The target is a phenylacetic acid degradation protein from Sphingomonadales, or possibly one domain of it. Its binding site combines the exposed edge of a beta sheet with neighboring helices and loops.

Target sequence: MRDQMADKIDLATFNFGQRGHTDELGLRFVAQGDDWAELAFDYDPKLAMNSDIGILASGPIISLIDTVSGAAIIARNNRFRPMATLDLRIDYMRAATPGRSINARATCYRVARNIAFVRCEAHDGDPDDPVASAMASFFFTAD

Starting minibinder, 64 residues: MRMTIRIRFVIEDGKRYRDVTVDFEDGSIDRFRVDLDEQTIELLESTSPYEPYQRELLGPVLHL

Here is the predicted structure of the unmutated complex.
């Protein structure tokens, strides 16, 4: 049992789709550690750029990356603080395979006063073959 | 397709913006400015042929 576990914030209880466009993704919690989080969403044809081919639009992946990056910061701080994206760079290496879920894991590797720094990768089944890779910074808007 | 997306929070003359640049592997670019106070999006520059992609980006970048 447990116990350090009793003190750790439980990201599985968070509603990541509360604001903005993320409601449409059906984001689900996958896992967390001391300074990282993993979220996913399942394939839905409504998220595709072209219904005939089914290639997933990039917007959903951007939203997933931004959201899981915030979750990683919450995991590292072990509490929620309001925050906003300061800078986000996403390198898309390939299109995601239609029909597959997208998973993303982000790690908050530094917090300096009012800014948190995160790296993130998203993949469609094989974490060693990512669809996109990102680096981000967030600033805290309140305590 | 390979591309790089950069999203940056900017304050200019007391106004809050989100600037978005998409650099596509063919060398084309799209640049947008989201006015976070007015909730408007302005296309600053576009040399890409990817109109459906441009439209697809507008929702996510407004609400980050």

The binder's first strand paired with the target's edge strand through backbone hydrogen bonds to L86, L88, I90 and Y92, while its helix lay near the target's H21 and A57 through P60. All structures and outcomes here were computed, with none measured in a lab.

Each step made substitutions in the parent, the best design up to that point. Below, "position" always refers to the binder, and residues written like Y92 belong to the target.

## Step 1: Position 56

The first substitution was E to M at position 56, in the helix. The glutamate rested against A57 and S58, hydrogen bonding to the S58 side chain and the backbone of S58 and G59.

Predicted binding was unchanged, and the parent stayed. Methionine gave up those bonds and packed against M49, perhaps an even trade of polar for greasy contact.

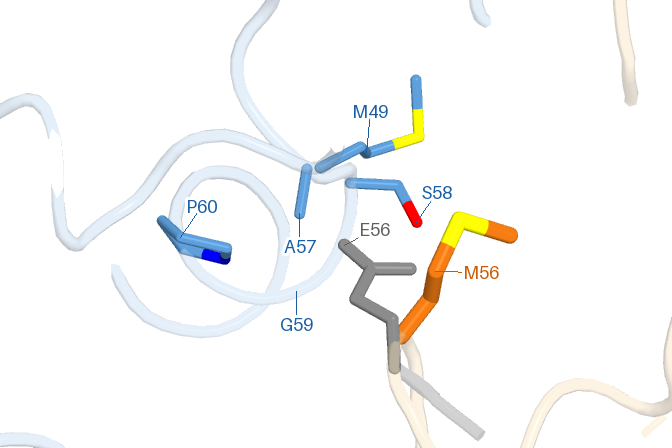
E to M at position 56 near M49, A57, S58 and G59, with the old side chain gray, the new one orange and target residues blue. These views use one predicted model apiece and draw its polar contacts as dashes; the text counts only contacts that most of the models share.

## Step 2: Positions 5 and 56

This step combined I to L at position 5 with E to K at position 56. The isoleucine packed against I62 and Y92 and bonded to the I90 backbone; the glutamate held S58 and G59.

The pair was predicted to be very damaging and was dropped. The binder shifted, leucine kept the backbone bond but traded Y92 for packing on I90, and lysine found no stable partner. Either substitution could have been responsible.

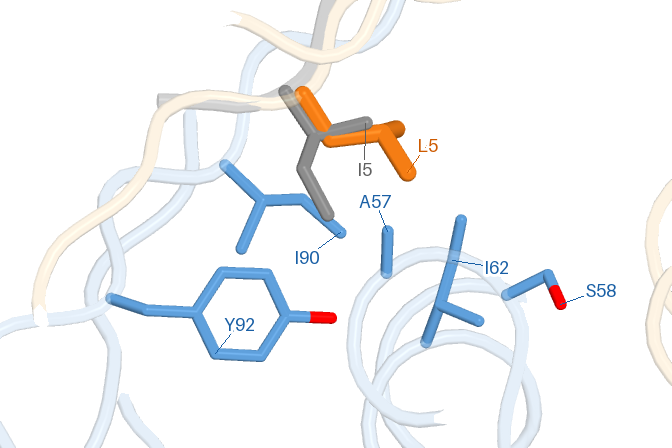
I to L at position 5, with I62, I90 and Y92.

## Step 3: Position 7

Next came I to V at position 7, where isoleucine packed against L88 and bonded to its backbone.

The substitution was predicted to be tolerated, though it was not adopted. Valine preserved both interactions, probably because it too is hydrophobic, beta-branched and comfortable in a strand.

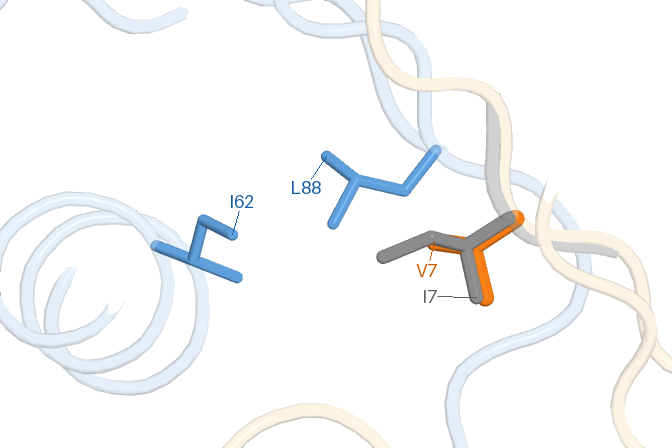
I to V at position 7, beside I62 and L88.

## Step 4: Positions 2 and 3

R to K at position 2 came with M to R at position 3. The original arginine lay against M93, and the methionine made backbone and side-chain contact with Y92.

Predicted binding was reduced, so neither was kept. The old contacts survived, and the new arginine even added a hydrogen bond to S58, leaving the decline unexplained.

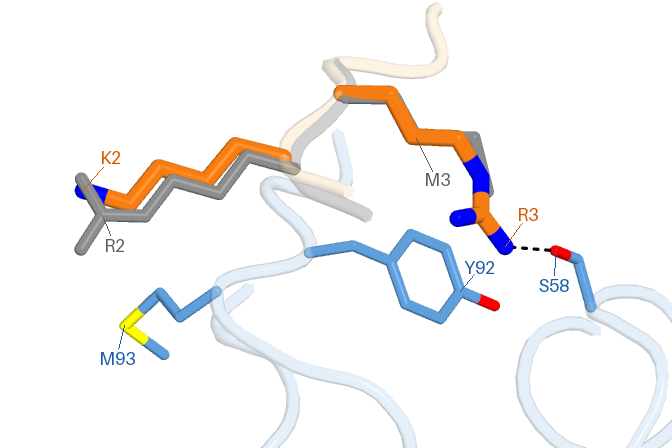
R to K at position 2 and M to R at position 3, with S58, Y92 and M93.

## Step 5: Positions 5 and 56

Here I to Q at position 5 joined E to L at position 56. The isoleucine sat against I62 and Y92, and the glutamate bonded to S58 and G59.

These were expected to hurt badly and were discarded, with no reliable placement found for the binder. Since methionine had been tolerated at position 56, a polar glutamine among hydrophobic neighbors is the likelier cause, though it was not tested alone.

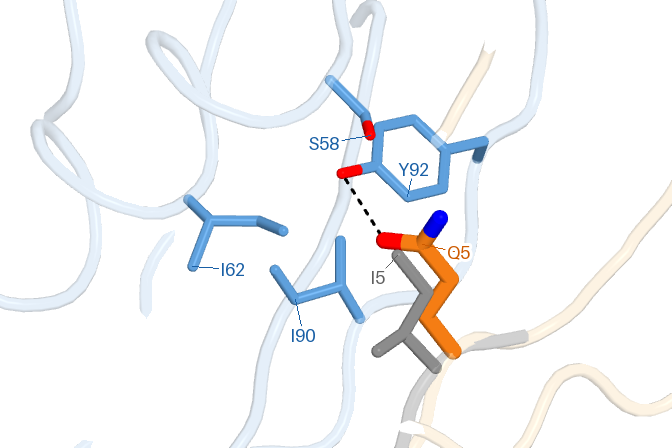
I to Q at position 5, near I62, I90 and Y92.

## Step 6: Position 7

The isoleucine lying against L88 was replaced in a single substitution, I to E at position 7.

Predicted binding was sharply reduced, the complex became uncertain, and the parent remained. With valine tolerated here, the likely problem was pushing a charge into a hydrophobic patch, where it would lose contact with water.

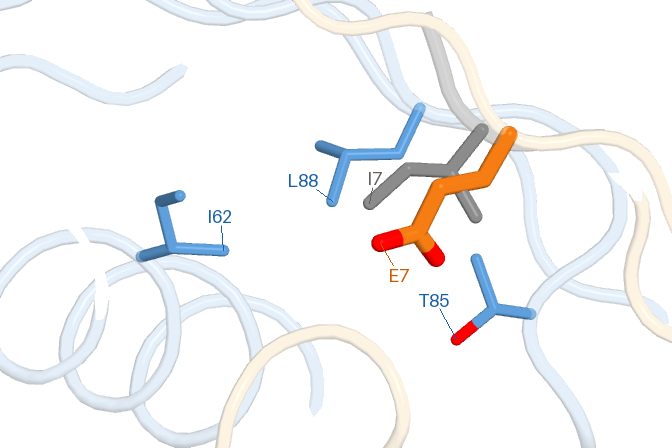
I to E at position 7, with I62, T85 and L88.

## Step 7: Position 64

At the binder's tail, L to F at position 64 replaced a leucine that touched D66.

This was predicted to be damaging and was rejected. Phenylalanine made no lasting contact, the binder moved, and position 56 lost its hold on S58. The larger, rigid ring may not have fitted where leucine did.

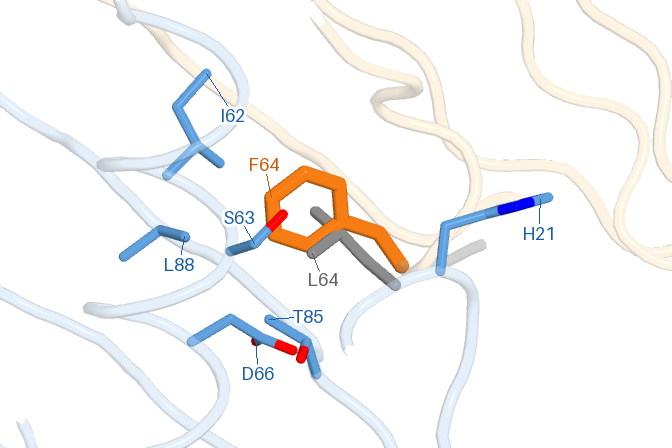
L to F at position 64, with H21, I62, S63 and D66.

## Step 8: Positions 6 and 9

R to Q at position 6 accompanied F to Y at position 9. The arginine lay against the like-charged R89; the phenylalanine bonded to the L86 backbone and packed against L86 and F139.

Predicted binding held level, and the parent was retained. Glutamine still touched R89 and hydrogen bonded to D87, while tyrosine reproduced the phenylalanine's contacts. Removing the apparent repulsion brought no net gain in this pairing.

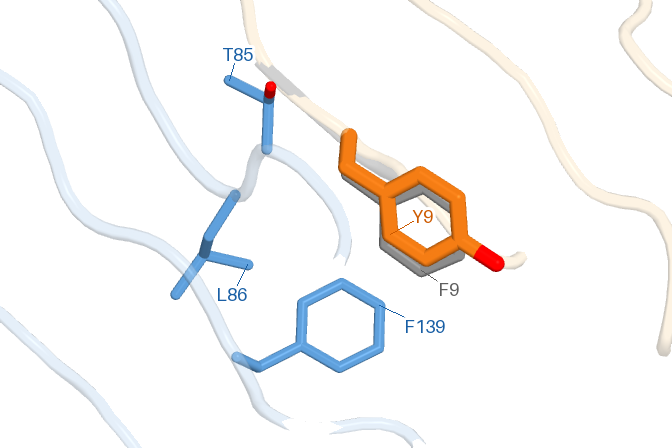
F to Y at position 9, beside T85, L86 and F139.

## Step 9: Position 6

R to E at position 6 reversed the charge of the side chain lying against R89.

The reversal was predicted to be tolerated but was not carried forward. Glutamate left R89 and sat near the negative D87. With opposite charges flanking this spot, it may simply have exchanged one repulsion for another.

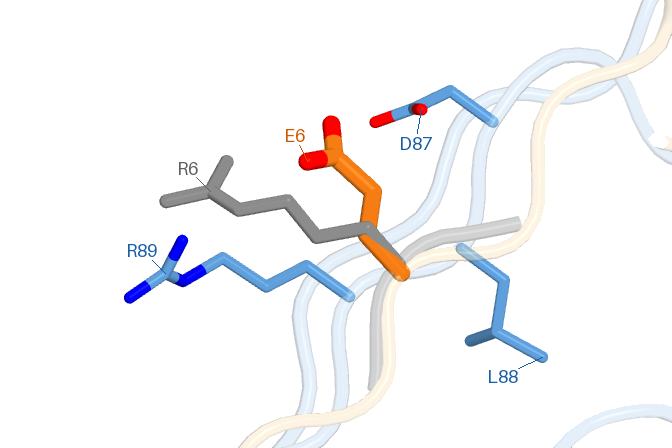
R to E at position 6, with D87, L88 and R89.

## Step 10: Positions 6 and 8

R to Q at position 6 was now paired with R to V at position 8. The first arginine touched R89, and the second only grazed L86 and D87.

The combination was expected to hurt and was set aside. Glutamine bonded to D87 and valine remained peripheral, but the binder shifted: its arginine at position 18 formed a salt bridge with D66, while position 56 slipped from S58 toward G59 and P60. Glutamine's tolerance in step 8 casts suspicion on valine, without isolating it.

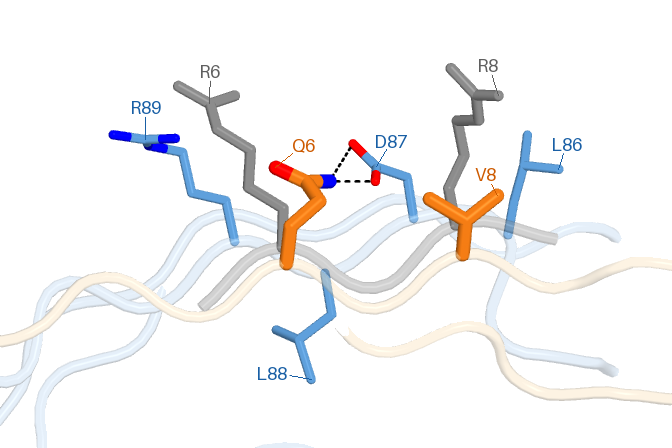
R to Q at position 6 and R to V at position 8, opposite L86 through R89.

## Step 11: Positions 1 and 5

This step made M to E at position 1 and I to G at position 5. The methionine merely brushed Y92 and A95, whereas the isoleucine packed against I62 and Y92.

Predicted binding fell steeply, with no trustworthy arrangement of the complex, and both were dropped. Glycine is the stronger suspect, because it removes the packing side chain and loosens a strand.

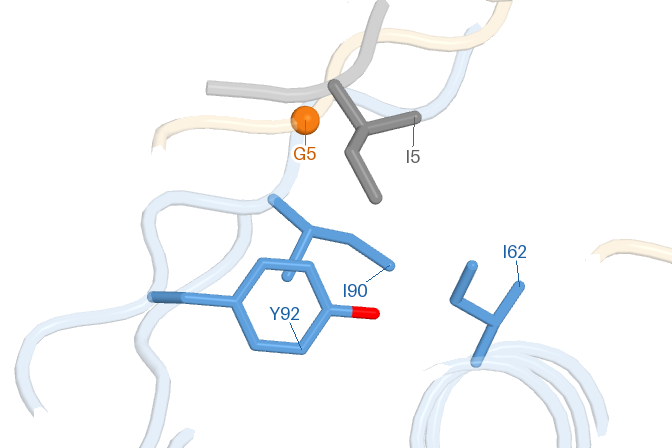
I to G at position 5, with I62, I90 and Y92.

## Step 12: Positions 52 and 56

P to L at position 52, in a loop, came with E to D at position 56. The proline had no regular target partner, while the glutamate bonded to S58 and G59.

Predicted binding was improved, and this design became the parent. Neither new residue made a persistent contact, although packing against I62 passed from position 5 to position 7. The contacts offer no clear explanation, and the credit cannot be divided.

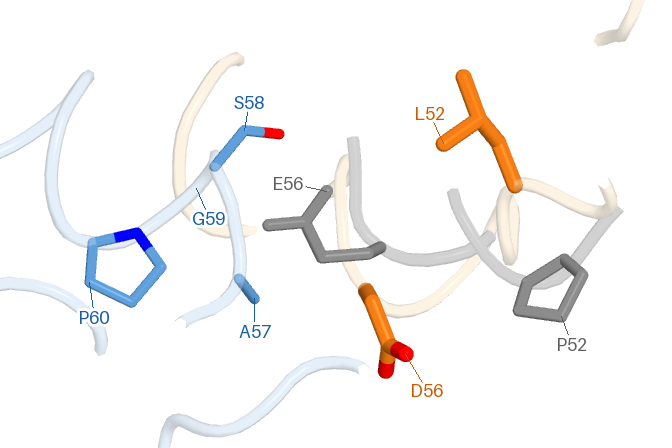
P to L at position 52 and E to D at position 56, with A57 through P60.

## Step 13: Position 60

In the helix, P to T at position 60 replaced a proline resting on G59.

The substitution was predicted to be advantageous and was kept. Threonine touched both G59 and I62. Position 5 took back the I62 contact from position 7, the tyrosine at position 53 reached M49, and the aspartate at position 56 bonded to the S58 backbone. Removing proline may have let the helix settle more snugly.

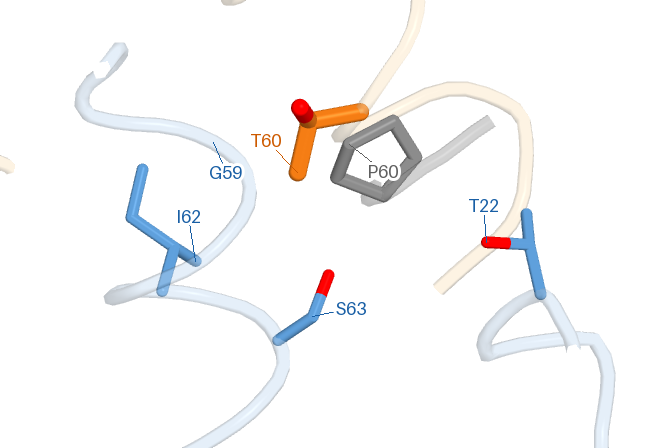
P to T at position 60, near T22, G59, I62 and S63.

## Step 14: Position 52

The next substitution was L to D at position 52. In the current parent, this leucine had come to pack against M49.

Aspartate was expected to hurt severely and was not kept. The binder could no longer be placed with confidence. Losing the hydrophobic contact might have mattered in this particular sequence, but that does not establish a general need for leucine.

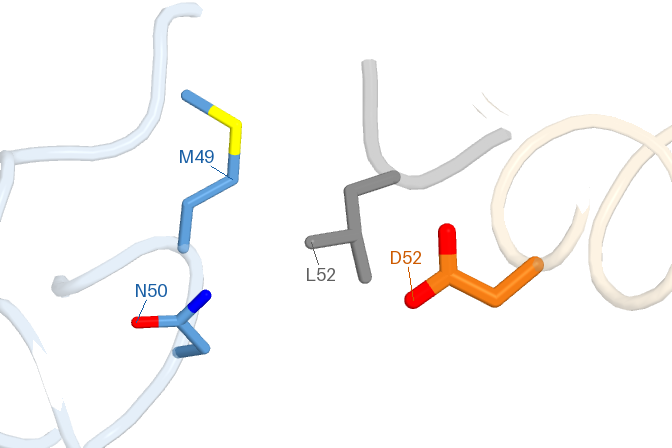
L to D at position 52 near M49 and N50, with the variant overlaid on the parent's pose.

## Step 15: Positions 3 and 52

M to R at position 3 was combined with L to D at position 52. The methionine packed against Y92 and bonded to its backbone, and the leucine touched M49.

Together they improved predicted binding, giving a new parent. Arginine kept both Y92 interactions, while aspartate only skimmed M49. Positions 5 and 64 lost contact with I62, and position 53 with M49.

Only the arginine distinguished this design from step 14, so it made the difference when aspartate was present. The contacts do not reveal why. Both substitutions had appeared in poorer designs, a reminder that effects depend on the surrounding sequence.

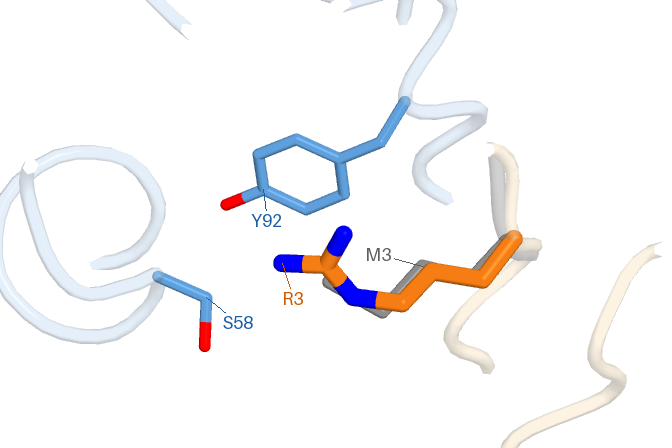
M to R at position 3, with S58 and Y92.

## Step 16: Position 3

R to N at position 3 shortened the side chain lying along Y92, at the end of the backbone pairing.

This was predicted to be highly damaging, yielded no dependable pose, and was discarded. Asparagine favors strands less and may be too short to cover the ring. Length alone cannot be the explanation, since methionine also fared badly alongside aspartate at position 52.

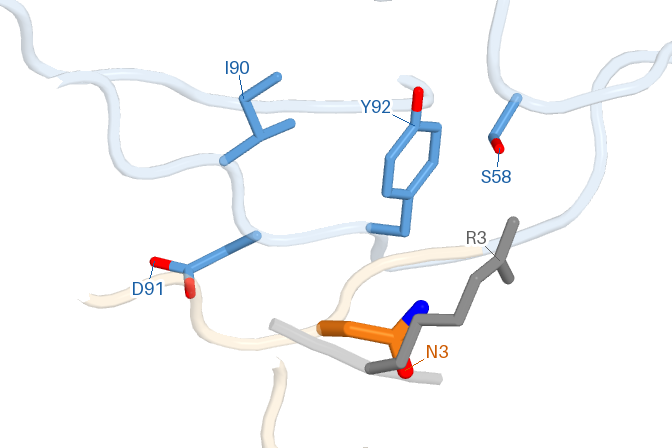
R to N at position 3 near S58, I90, D91 and Y92, with the variant overlaid on the parent's pose.

## Step 17: Positions 9 and 60

F to V at position 9 came with T to V at position 60. The phenylalanine packed against L86 and F139, and the threonine against G59 and I62.

Predicted binding was reduced, and the parent stood. Valine at position 60 kept the threonine's contacts, but at position 9 it held only L86. Elsewhere, position 6 left R89 and position 64 gained H21. Losing the aromatic contact with F139 is a plausible cause, though the threonine's hydroxyl may also have mattered.

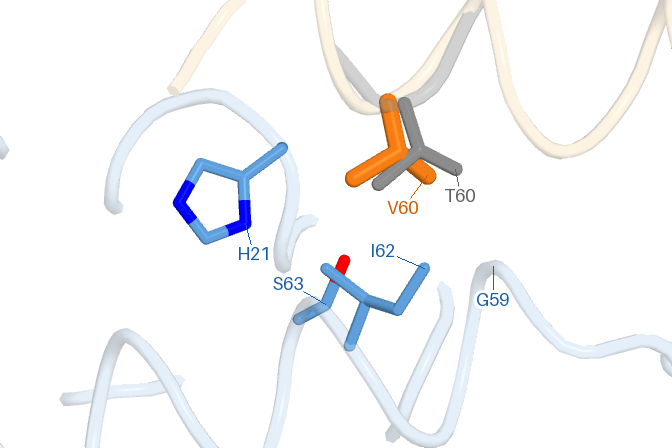
T to V at position 60, with H21, G59, I62 and S63.

## Step 18: Positions 6 and 63

R to E at position 6 was paired with H to E at position 63. In this parent, the arginine touched R89 and formed a salt bridge with D87. The histidine packed against H21 and hydrogen bonded to it through backbone.

The pair was predicted to be damaging and was dropped. Position 6 now set a negative charge against D87, and position 63 still touched H21 but lost its bond. New contacts from positions 53 and 56 to M49, and from 56 to S58, apparently did not compensate. Either loss could account for the result.

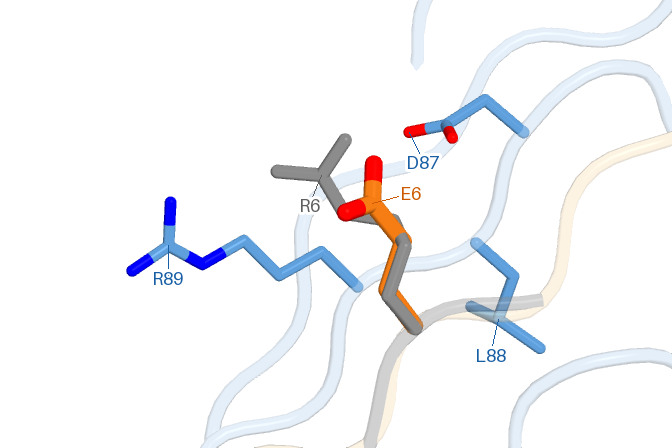
R to E at position 6, opposite D87, L88 and R89.

## What the predictions favor

The best design came from step 15, with a confidently modeled interface and predicted binding greatly improved over the start. It carried M to R at position 3, P to D at position 52, E to D at position 56 and P to T at position 60.

Final sequence: MRRTIRIRFVIEDGKRYRDVTVDFEDGSIDRFRVDLDEQTIELLESTSPYEDYQRDLLGTVLHL

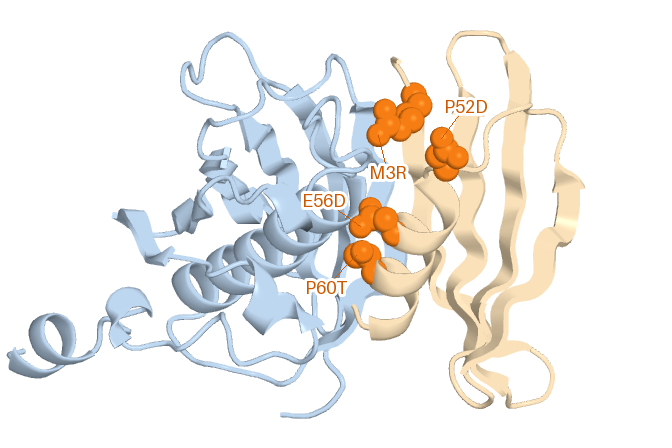
The final complex, with the target pale blue, the binder pale orange and side chains that differ from the start as orange spheres.

Above all, the predictions favor a strand whose positions 3, 5, 7 and 9 pair with Y92, I90, L88 and L86. They prefer arginine at position 3 when position 52 is aspartate, isoleucine at 5, isoleucine or valine at 7, and an aromatic ring at 9 to reach F139. Position 6, between D87 and R89, appears more flexible, although its arginine ended up bridging to D87.

Along the helix, the favored design placed aspartate at position 56 by the S58 and G59 backbone, threonine rather than proline at 60 against G59 and I62, and histidine at 63 beside H21.

The predictions argue against glutamate at position 7, asparagine at 3, phenylalanine at 64, and aspartate at 52 without arginine at 3. Every replacement at position 5 also fared very poorly, though always in company with another substitution.